The target is a DUF4936 family protein from a Betaproteobacteria bacterium.

Target sequence: MEHWFVYYKLPQREALALLPRLREMIDTVATATGVRARLLRKLGNETEPTTLMETYERIDDAAAFDAALRDALARAALPAAALQARRTERFGDL

Starting nanobody, numbered sequentially along the chain: EVQLVESGGGLVQAGGSLRLSCVASGISINNNLMAWYRQPPGNERDWVATIIDGKIRYADSVKGRFTVSRDNAKNTLYLQMNSLEPEDTATYYCWDEKANIWGQGTLVTVSS

Predicted complex (target, then binder):
């Protein structure tokens, strides 16, 4: 199984404003694919910018998941700052 | 090298039309998630339109006036802008999700 971790850094005000849209996006993906999806914030020494992370776990069909995520991303119309900072890392079970 | 280059911007009177092009090199744009964004002077880069496969979504402020199209053979994304208003004045950028890259932008100035 694969697990995907998608993260980006944003100014705190922009990150807070984006949360409802991000929540809707990941819920859409979870509903469409059955993966476990969560939205997390990096903890520790408080610094600007804030780091947000989308987690998608227990992906059994990576191609179908990627298509669902891209469709959800297209619908979300995220601000340019979130897209510019967006990074994806993929992990597999040992 | 993967690159997006926007062109077709310029000065136009209100009510006029422009067609922007975004030519991709180093990557095929076929069926990619791509978008147009615009940055008005002194403001943040705002969403304009998104295309994935053949499905297109538009910001409310441009719906009915702007049309996105994609020519896979020319590896080019287009934005047809009609009935331009001064509020449409901005630098227009294209974005490709697969490569996560932006073009350098093309300036559109709409005068009264």

All structures and binding outcomes here are model predictions, and none comes from an assay.

The binder's CDR3 places Trp95 against target Leu83 and Glu97 against target Arg70. How would you describe the impact of Trp95His+Glu97Ala on binding? Strongly negative, the model predicts. No reliable pose emerges, perhaps because both smaller side chains give up packing. The starting design remains the running best.

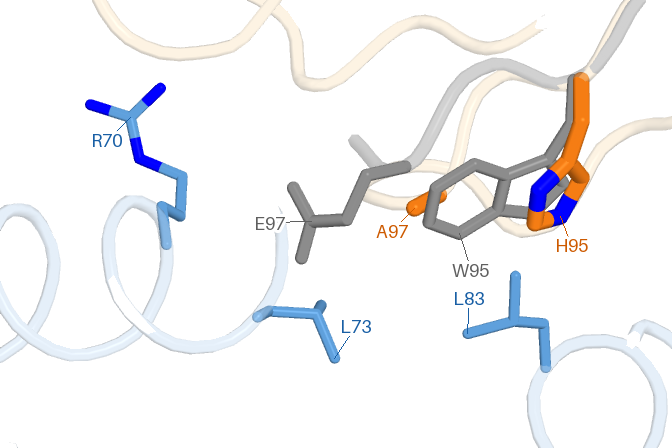
Trp95His+Glu97Ala near target Arg70, Leu73 and Leu83, with old side chains gray, new ones orange and target residues blue. The close-ups each come from a single predicted structure, whose polar contacts are dashed; the text counts only contacts that most of the models share.

Binder Leu33 (CDR1) touches target Arg70, Leu73 and Ala74, binder Ile52 (CDR2) touches Arg70, and binder Asn100 (CDR3) hydrogen-bonds to the target backbone at Leu83 and Arg86. Does Leu33Glu+Ile52Ser+Asn100Thr retain less affinity than the running best? Yes, far less is predicted. The model cannot place it with confidence, possibly because polar groups replace two hydrophobic contacts.

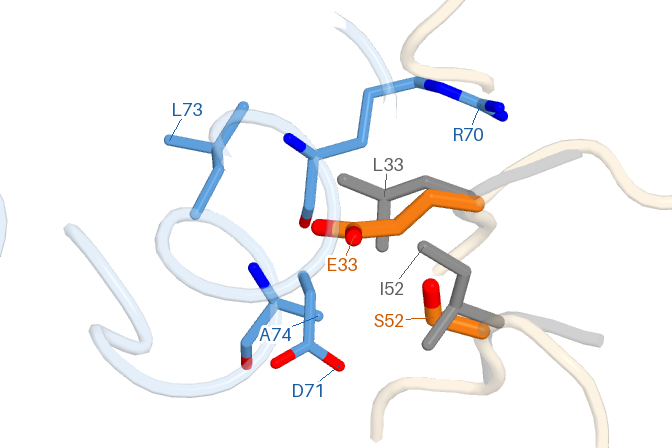
Leu33Glu+Ile52Ser beside target Arg70, Leu73 and Ala74.

Binder Ile52 and Glu97 both meet target Arg70, while binder Lys55 (CDR2) forms a salt bridge with target Asp71 but lies near the like-charged Arg75. Does the binder bind better with Ile52Val+Lys55His+Glu97Tyr? No, it is predicted to bind much worse. Its pose is uncertain, and no single mutation can be blamed.

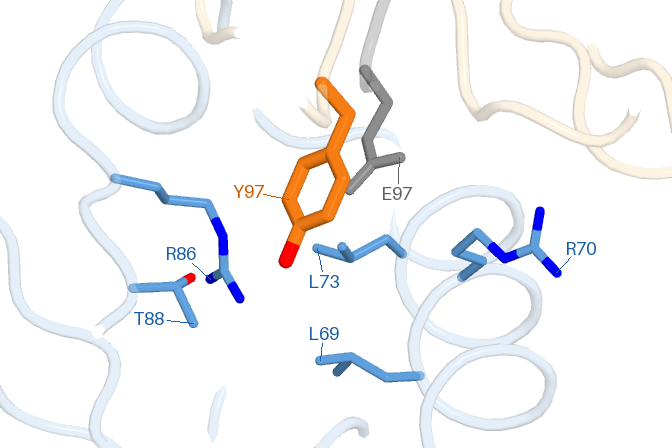
Glu97Tyr near target Arg70, Leu73 and Arg86.

Binder Leu33 and Ile52 flank target Arg70, and binder Thr50 (CDR2) rests on target Ala74. Is Leu33Met+Thr50Gly+Ile52Met harmful or helpful? Neither, by prediction. The binder docks differently, with Met33 on target Leu19, Met52 on target Arg41 and Gly50 making no stable contact. This says little about the original site, and the running best stands.

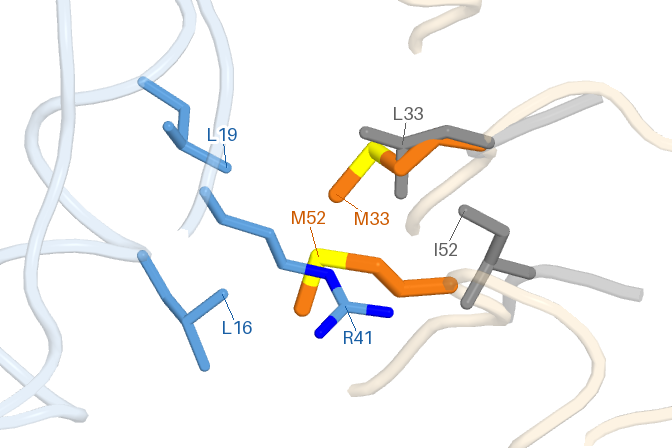
Leu33Met+Ile52Met with target Leu16, Leu19 and Arg41.

Binder Leu33 and Thr50 share target Ala74, and binder Lys55 pairs with target Asp71. If you introduce Leu33Asn+Thr50Asn+Lys55Tyr, does binding go down? Yes, predicted binding drops steeply, leaving no dependable pose. Polar amides may suit the nonpolar Ala74 poorly, and tyrosine cannot form the salt bridge.

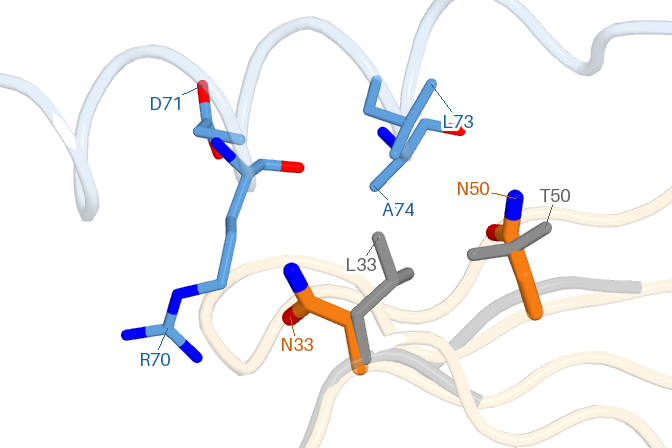
Leu33Asn+Thr50Asn near target Arg70, Leu73 and Ala74.

Binder Leu33 and Glu97 both lean on target Arg70. What impact does Leu33Met+Glu97Met have? A large negative one, in the model, which settles on no convincing complex. Hydrophobicity alone seems insufficient here, so the starting design stays.

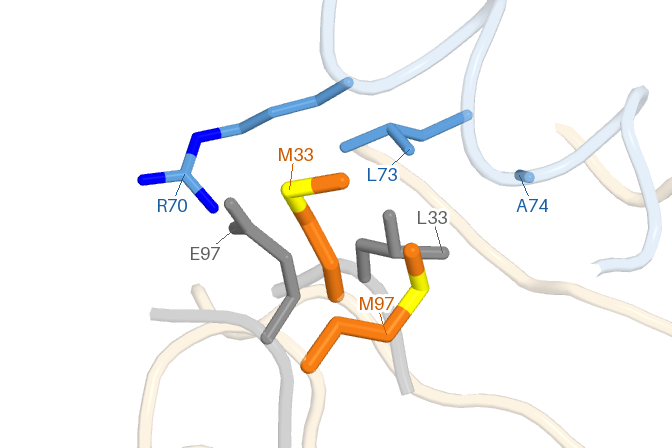
Leu33Met+Glu97Met beside target Arg70, Leu73 and Ala74.

Binder Leu33 covers target Arg70, Leu73 and Ala74, binder Lys55 sits between target Asp71 and Arg75, and binder Glu97 touches Arg70. Does Leu33Pro+Lys55Asp+Glu97Tyr retain less affinity? No, it is predicted to hold far more, and becomes the running best. Pro33 touches target Arg70 and Asp71, Asp55 forms a salt bridge with Arg75, and Tyr97 covers Leu73, Ala74 and Leu83.

Binder Ile52 shifts from target Arg70 to Asp71 and Arg75, binder Arg45 gains a backbone hydrogen bond with target Ala80, and binder Asn100 loses its bonds to the target backbone. Plausibly, proline makes room for the tyrosine ring while aspartate turns repulsion into attraction. Tyr97 also appears in the unsuccessful third round, so its partners seem to matter.

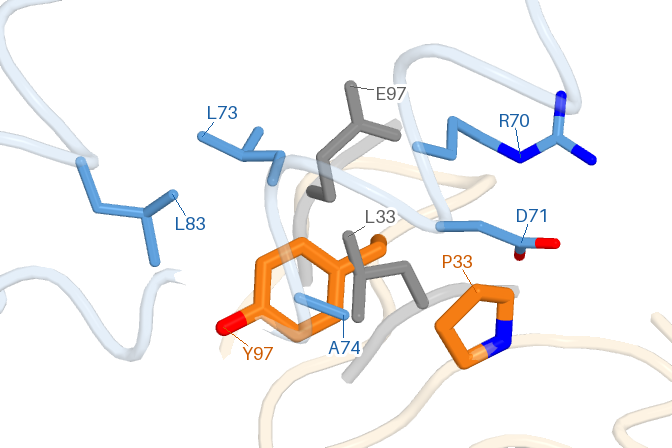
Leu33Pro+Glu97Tyr with target Arg70, Asp71, Leu73, Ala74 and Leu83.

Binder Ile52 now touches target Asp71, Ala74 and Arg75. Binder Arg57 (CDR2) hydrogen-bonds to Arg75's backbone despite their like charges, and binder Lys98 (CDR3) grazes target Arg70. Is binding better with Ile52Tyr+Arg57Tyr+Lys98Pro? No, the prediction is much worse, with no trustworthy pose. Two added rings may crowd the target helix.

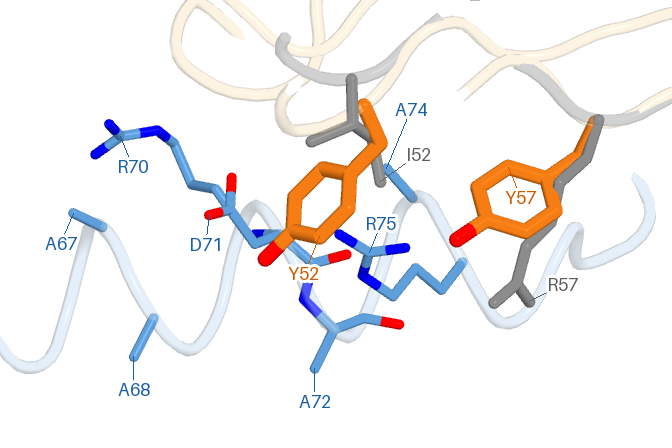
Ile52Tyr+Arg57Tyr near target Asp71, Ala74 and Arg75.

Binder Ile52 lies against target Asp71, Ala74 and Arg75, while neighbouring Asp53 has no lasting contact. Is Ile52Val+Asp53Gly harmful or helpful? Helpful, according to the model, and both mutations are carried forward. Val52 keeps the same partners, Gly53 gains no stable one, and binder Pro33 leaves target Asp71. The contacts do not explain the gain.

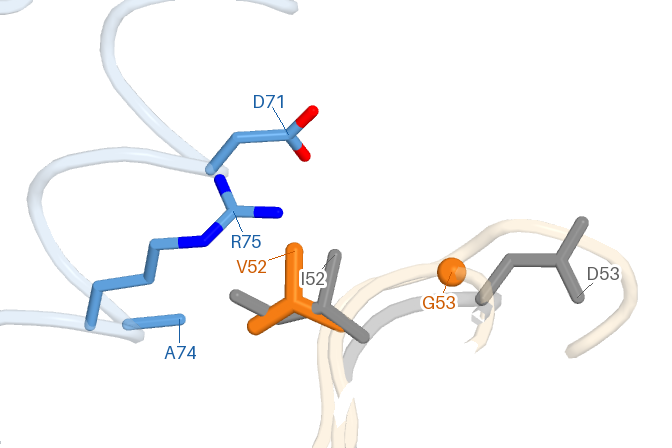
Ile52Val+Asp53Gly beside target Asp71, Ala74 and Arg75.

Binder Asp55 pairs with target Arg75, and binder Tyr97 covers target Leu73, Ala74 and Leu83. With Asp55Gln+Tyr97Pro, does binding go down? Yes, it is predicted to fall sharply. Gln55 offers Arg75 only a hydrogen bond, and Pro97 reaches only Ala74. Binder Trp95 picks up Leu73, but that apparently cannot make up for the lost charge pair and ring.

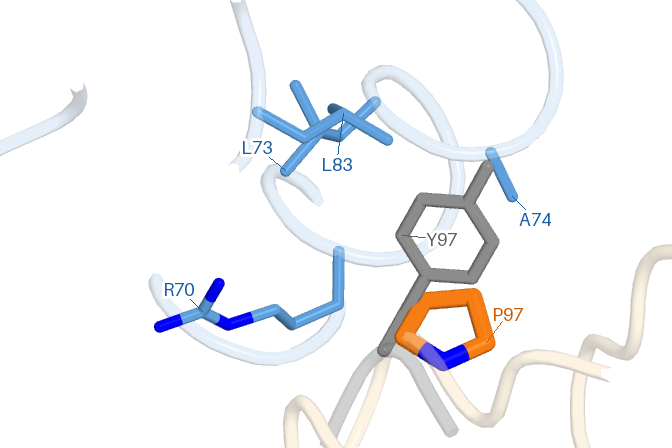
Tyr97Pro with target Arg70, Leu73, Ala74 and Leu83.

Binder Arg57 lies against target Arg75, positive beside positive, while binder Asn30 (CDR1) and Lys98 have no stable contact. How would you describe the impact of Asn30Ser+Arg57Met+Lys98Pro? Positive, by prediction, and all three join the running best. Met57 still touches Arg75, Pro98 brushes target Arg70, and Ser30 has no steady partner. Packing without repulsion is a likely reason, although Met57 is not tested alone.

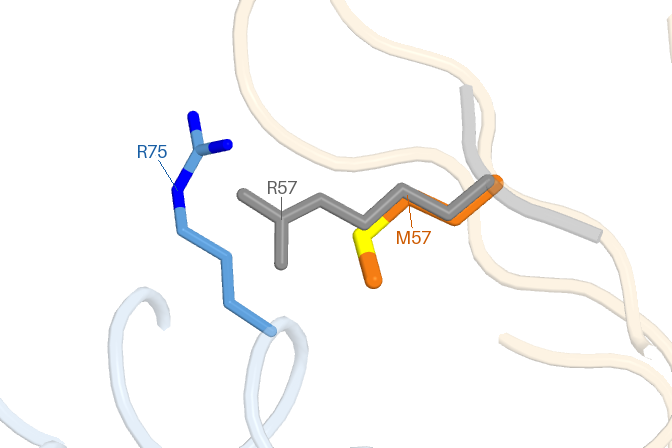
Arg57Met beside target Arg75.

Binder Pro33 touches target Arg70, binder Asp55 pairs with target Arg75, and binder Ser28 (CDR1) has no regular partner. Does Ser28Thr+Pro33Val+Asp55Ser retain less affinity? Yes, much less in the model. The binder adopts another pose in which none of the three holds a contact. Losing the proline and salt bridge may undo the earlier fit.

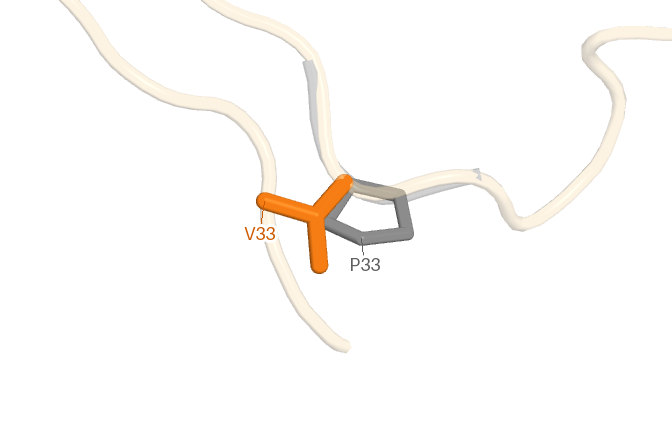
Close-up of binder mutation Pro33Val.

Binder Pro33 and Pro98 border target Arg70, and binder Tyr97 now spans target Arg70, Leu73, Ala74 and Leu83. Does Pro33Lys+Tyr97Lys+Pro98Gln bind better? No, the computed outcome is far worse, and the pose is unresolved. Two lysines near Arg70 probably bring repulsion while sacrificing the ring's packing.

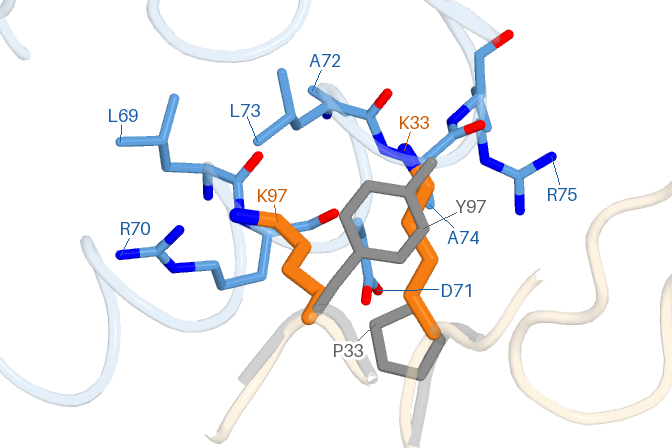
Tyr97Lys+Pro33Lys near target Arg70, Leu73 and Ala74.

Binder Val52 touches target Asp71, Ala74 and Arg75, with a backbone hydrogen bond to the last. Binder Tyr97 covers the patch around target Leu73, and binder Asn100 skims target Arg70. Is Val52Phe+Tyr97Gln+Asn100Asp harmful or helpful? Very harmful, the model suggests, finding no secure placement. Phenylalanine may be too bulky at 52, and glutamine too polar at 97.

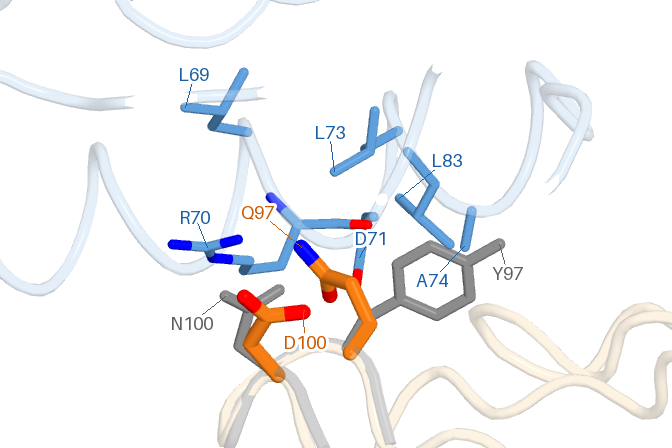
Tyr97Gln+Asn100Asp near target Arg70, Leu73 and Leu83.

Binder Pro33, Tyr97 and, faintly, Asn100 all meet target Arg70. If you introduce Pro33Arg+Tyr97Phe+Asn100Ser, does binding go down? Yes, a large drop is predicted. The pose shifts, putting Arg33 near the like-charged target Arg41, Phe97 on Leu19 and Ser100 just beside Arg23. Hydrogen bonds to target Ala74 and Ala80 disappear. Arginine may be unwelcome next to Arg70, so the drop need not reflect tyrosine's missing hydroxyl.

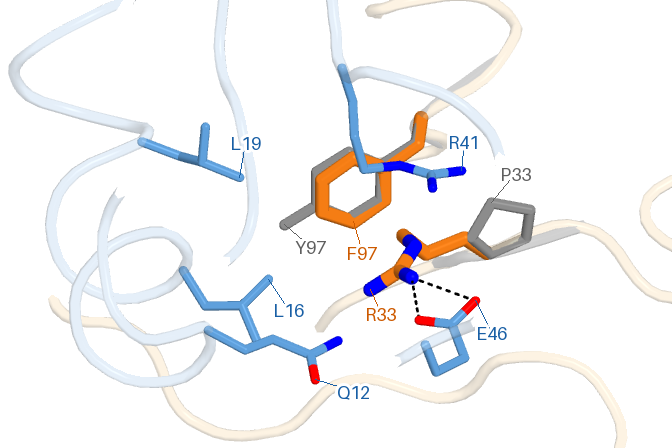
Tyr97Phe+Pro33Arg with target Leu16, Leu19 and Arg41.

Binder Val52 sits against target Asp71, Ala74 and Arg75, and binder Tyr97 against target Arg70, Leu73, Ala74 and Leu83. What is the impact of Val52Ile+Tyr97Asp? Strongly negative, by prediction, with no credible pose. Isoleucine serves at 52 in earlier running bests, so the likelier cause is a short, charged aspartate facing a mostly nonpolar patch.

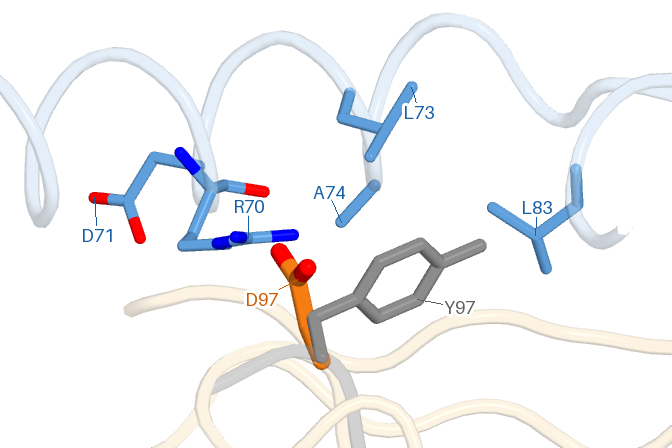
Tyr97Asp near target Arg70, Leu73, Ala74 and Leu83.

Binder Val52, Asp55 and, lightly, Gly53 surround target Arg75. Does Val52Phe+Gly53Ser+Asp55Phe retain less affinity? Yes, far less is expected, and the model cannot dock it reliably. The salt bridge is no longer possible, and two rings may overfill this corner.

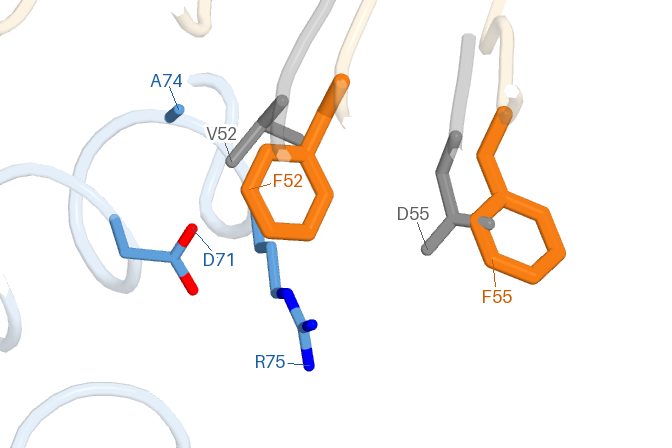
Val52Phe+Asp55Phe beside target Asp71, Ala74 and Arg75.

Binder Pro33 touches target Arg70, binder Trp95 touches target Leu83, and binder Tyr97 reaches both, along with Leu73 and Ala74. Does the binder bind better with Pro33Gln+Trp95Phe+Tyr97Gln? No, much worse in the prediction, and no clear pose forms. Less aromatic surface over the target's leucines is a plausible cause.

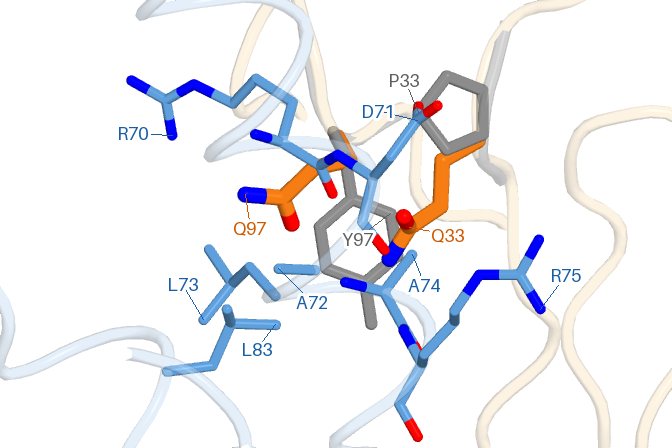
Tyr97Gln+Pro33Gln near target Arg70, Leu73, Ala74 and Leu83.

The best design overall comes from round eleven and carries Asn30Ser+Leu33Pro+Ile52Val+Asp53Gly+Lys55Asp+Arg57Met+Glu97Tyr+Lys98Pro. It is predicted to bind far better than the start, with a confidently modelled interface.

Final sequence: EVQLVESGGGLVQAGGSLRLSCVASGISISNNPMAWYRQPPGNERDWVATIVGGDIMYADSVKGRFTVSRDNAKNTLYLQMNSLEPEDTATYYCWDYPANIWGQGTLVTVSS

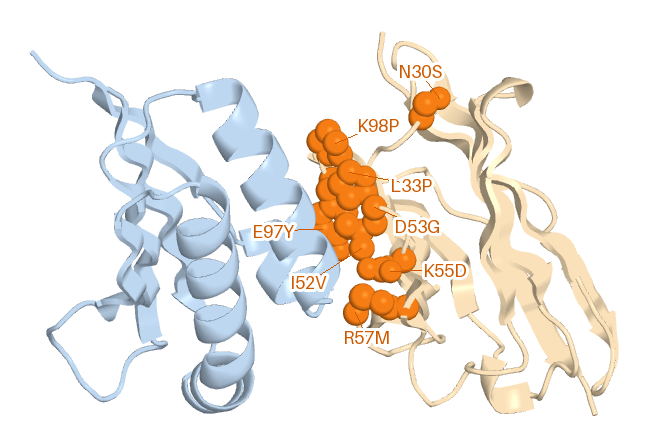
The whole final complex, with the target pale blue, the binder pale orange and side chains that differ from the start as orange spheres.

The predictions favor a binder that covers the target from Arg70 to Gln84. The nonpolar patch of target Leu73, Ala74 and Leu83 suits tyrosine at binder position 97, accompanied by compact proline at 33 and by Trp95 against Leu83. Around target Arg75, they favor an acid at binder position 55, a modest aliphatic residue such as valine at 52, and uncharged methionine at 57. Binder Thr50 hydrogen-bonds to the backbone of target Ala74.

The binder's framework supplies the rest, though no round varies it. Tyr37 bonds to the backbone of target Leu78 and touches Pro79, Ala80 and Leu83. Binder Arg45 holds target Ala80, binder Trp47 meets target Ala77, and binder Trp102 covers target Ala80, Leu83 and Gln84.

The predictions disfavor positive charges facing target Arg70 or Arg75, aromatic bulk at binder position 52, giving up Asp55, and small or charged replacements for Tyr97. Because every round changes several residues, these preferences are inferred from combinations.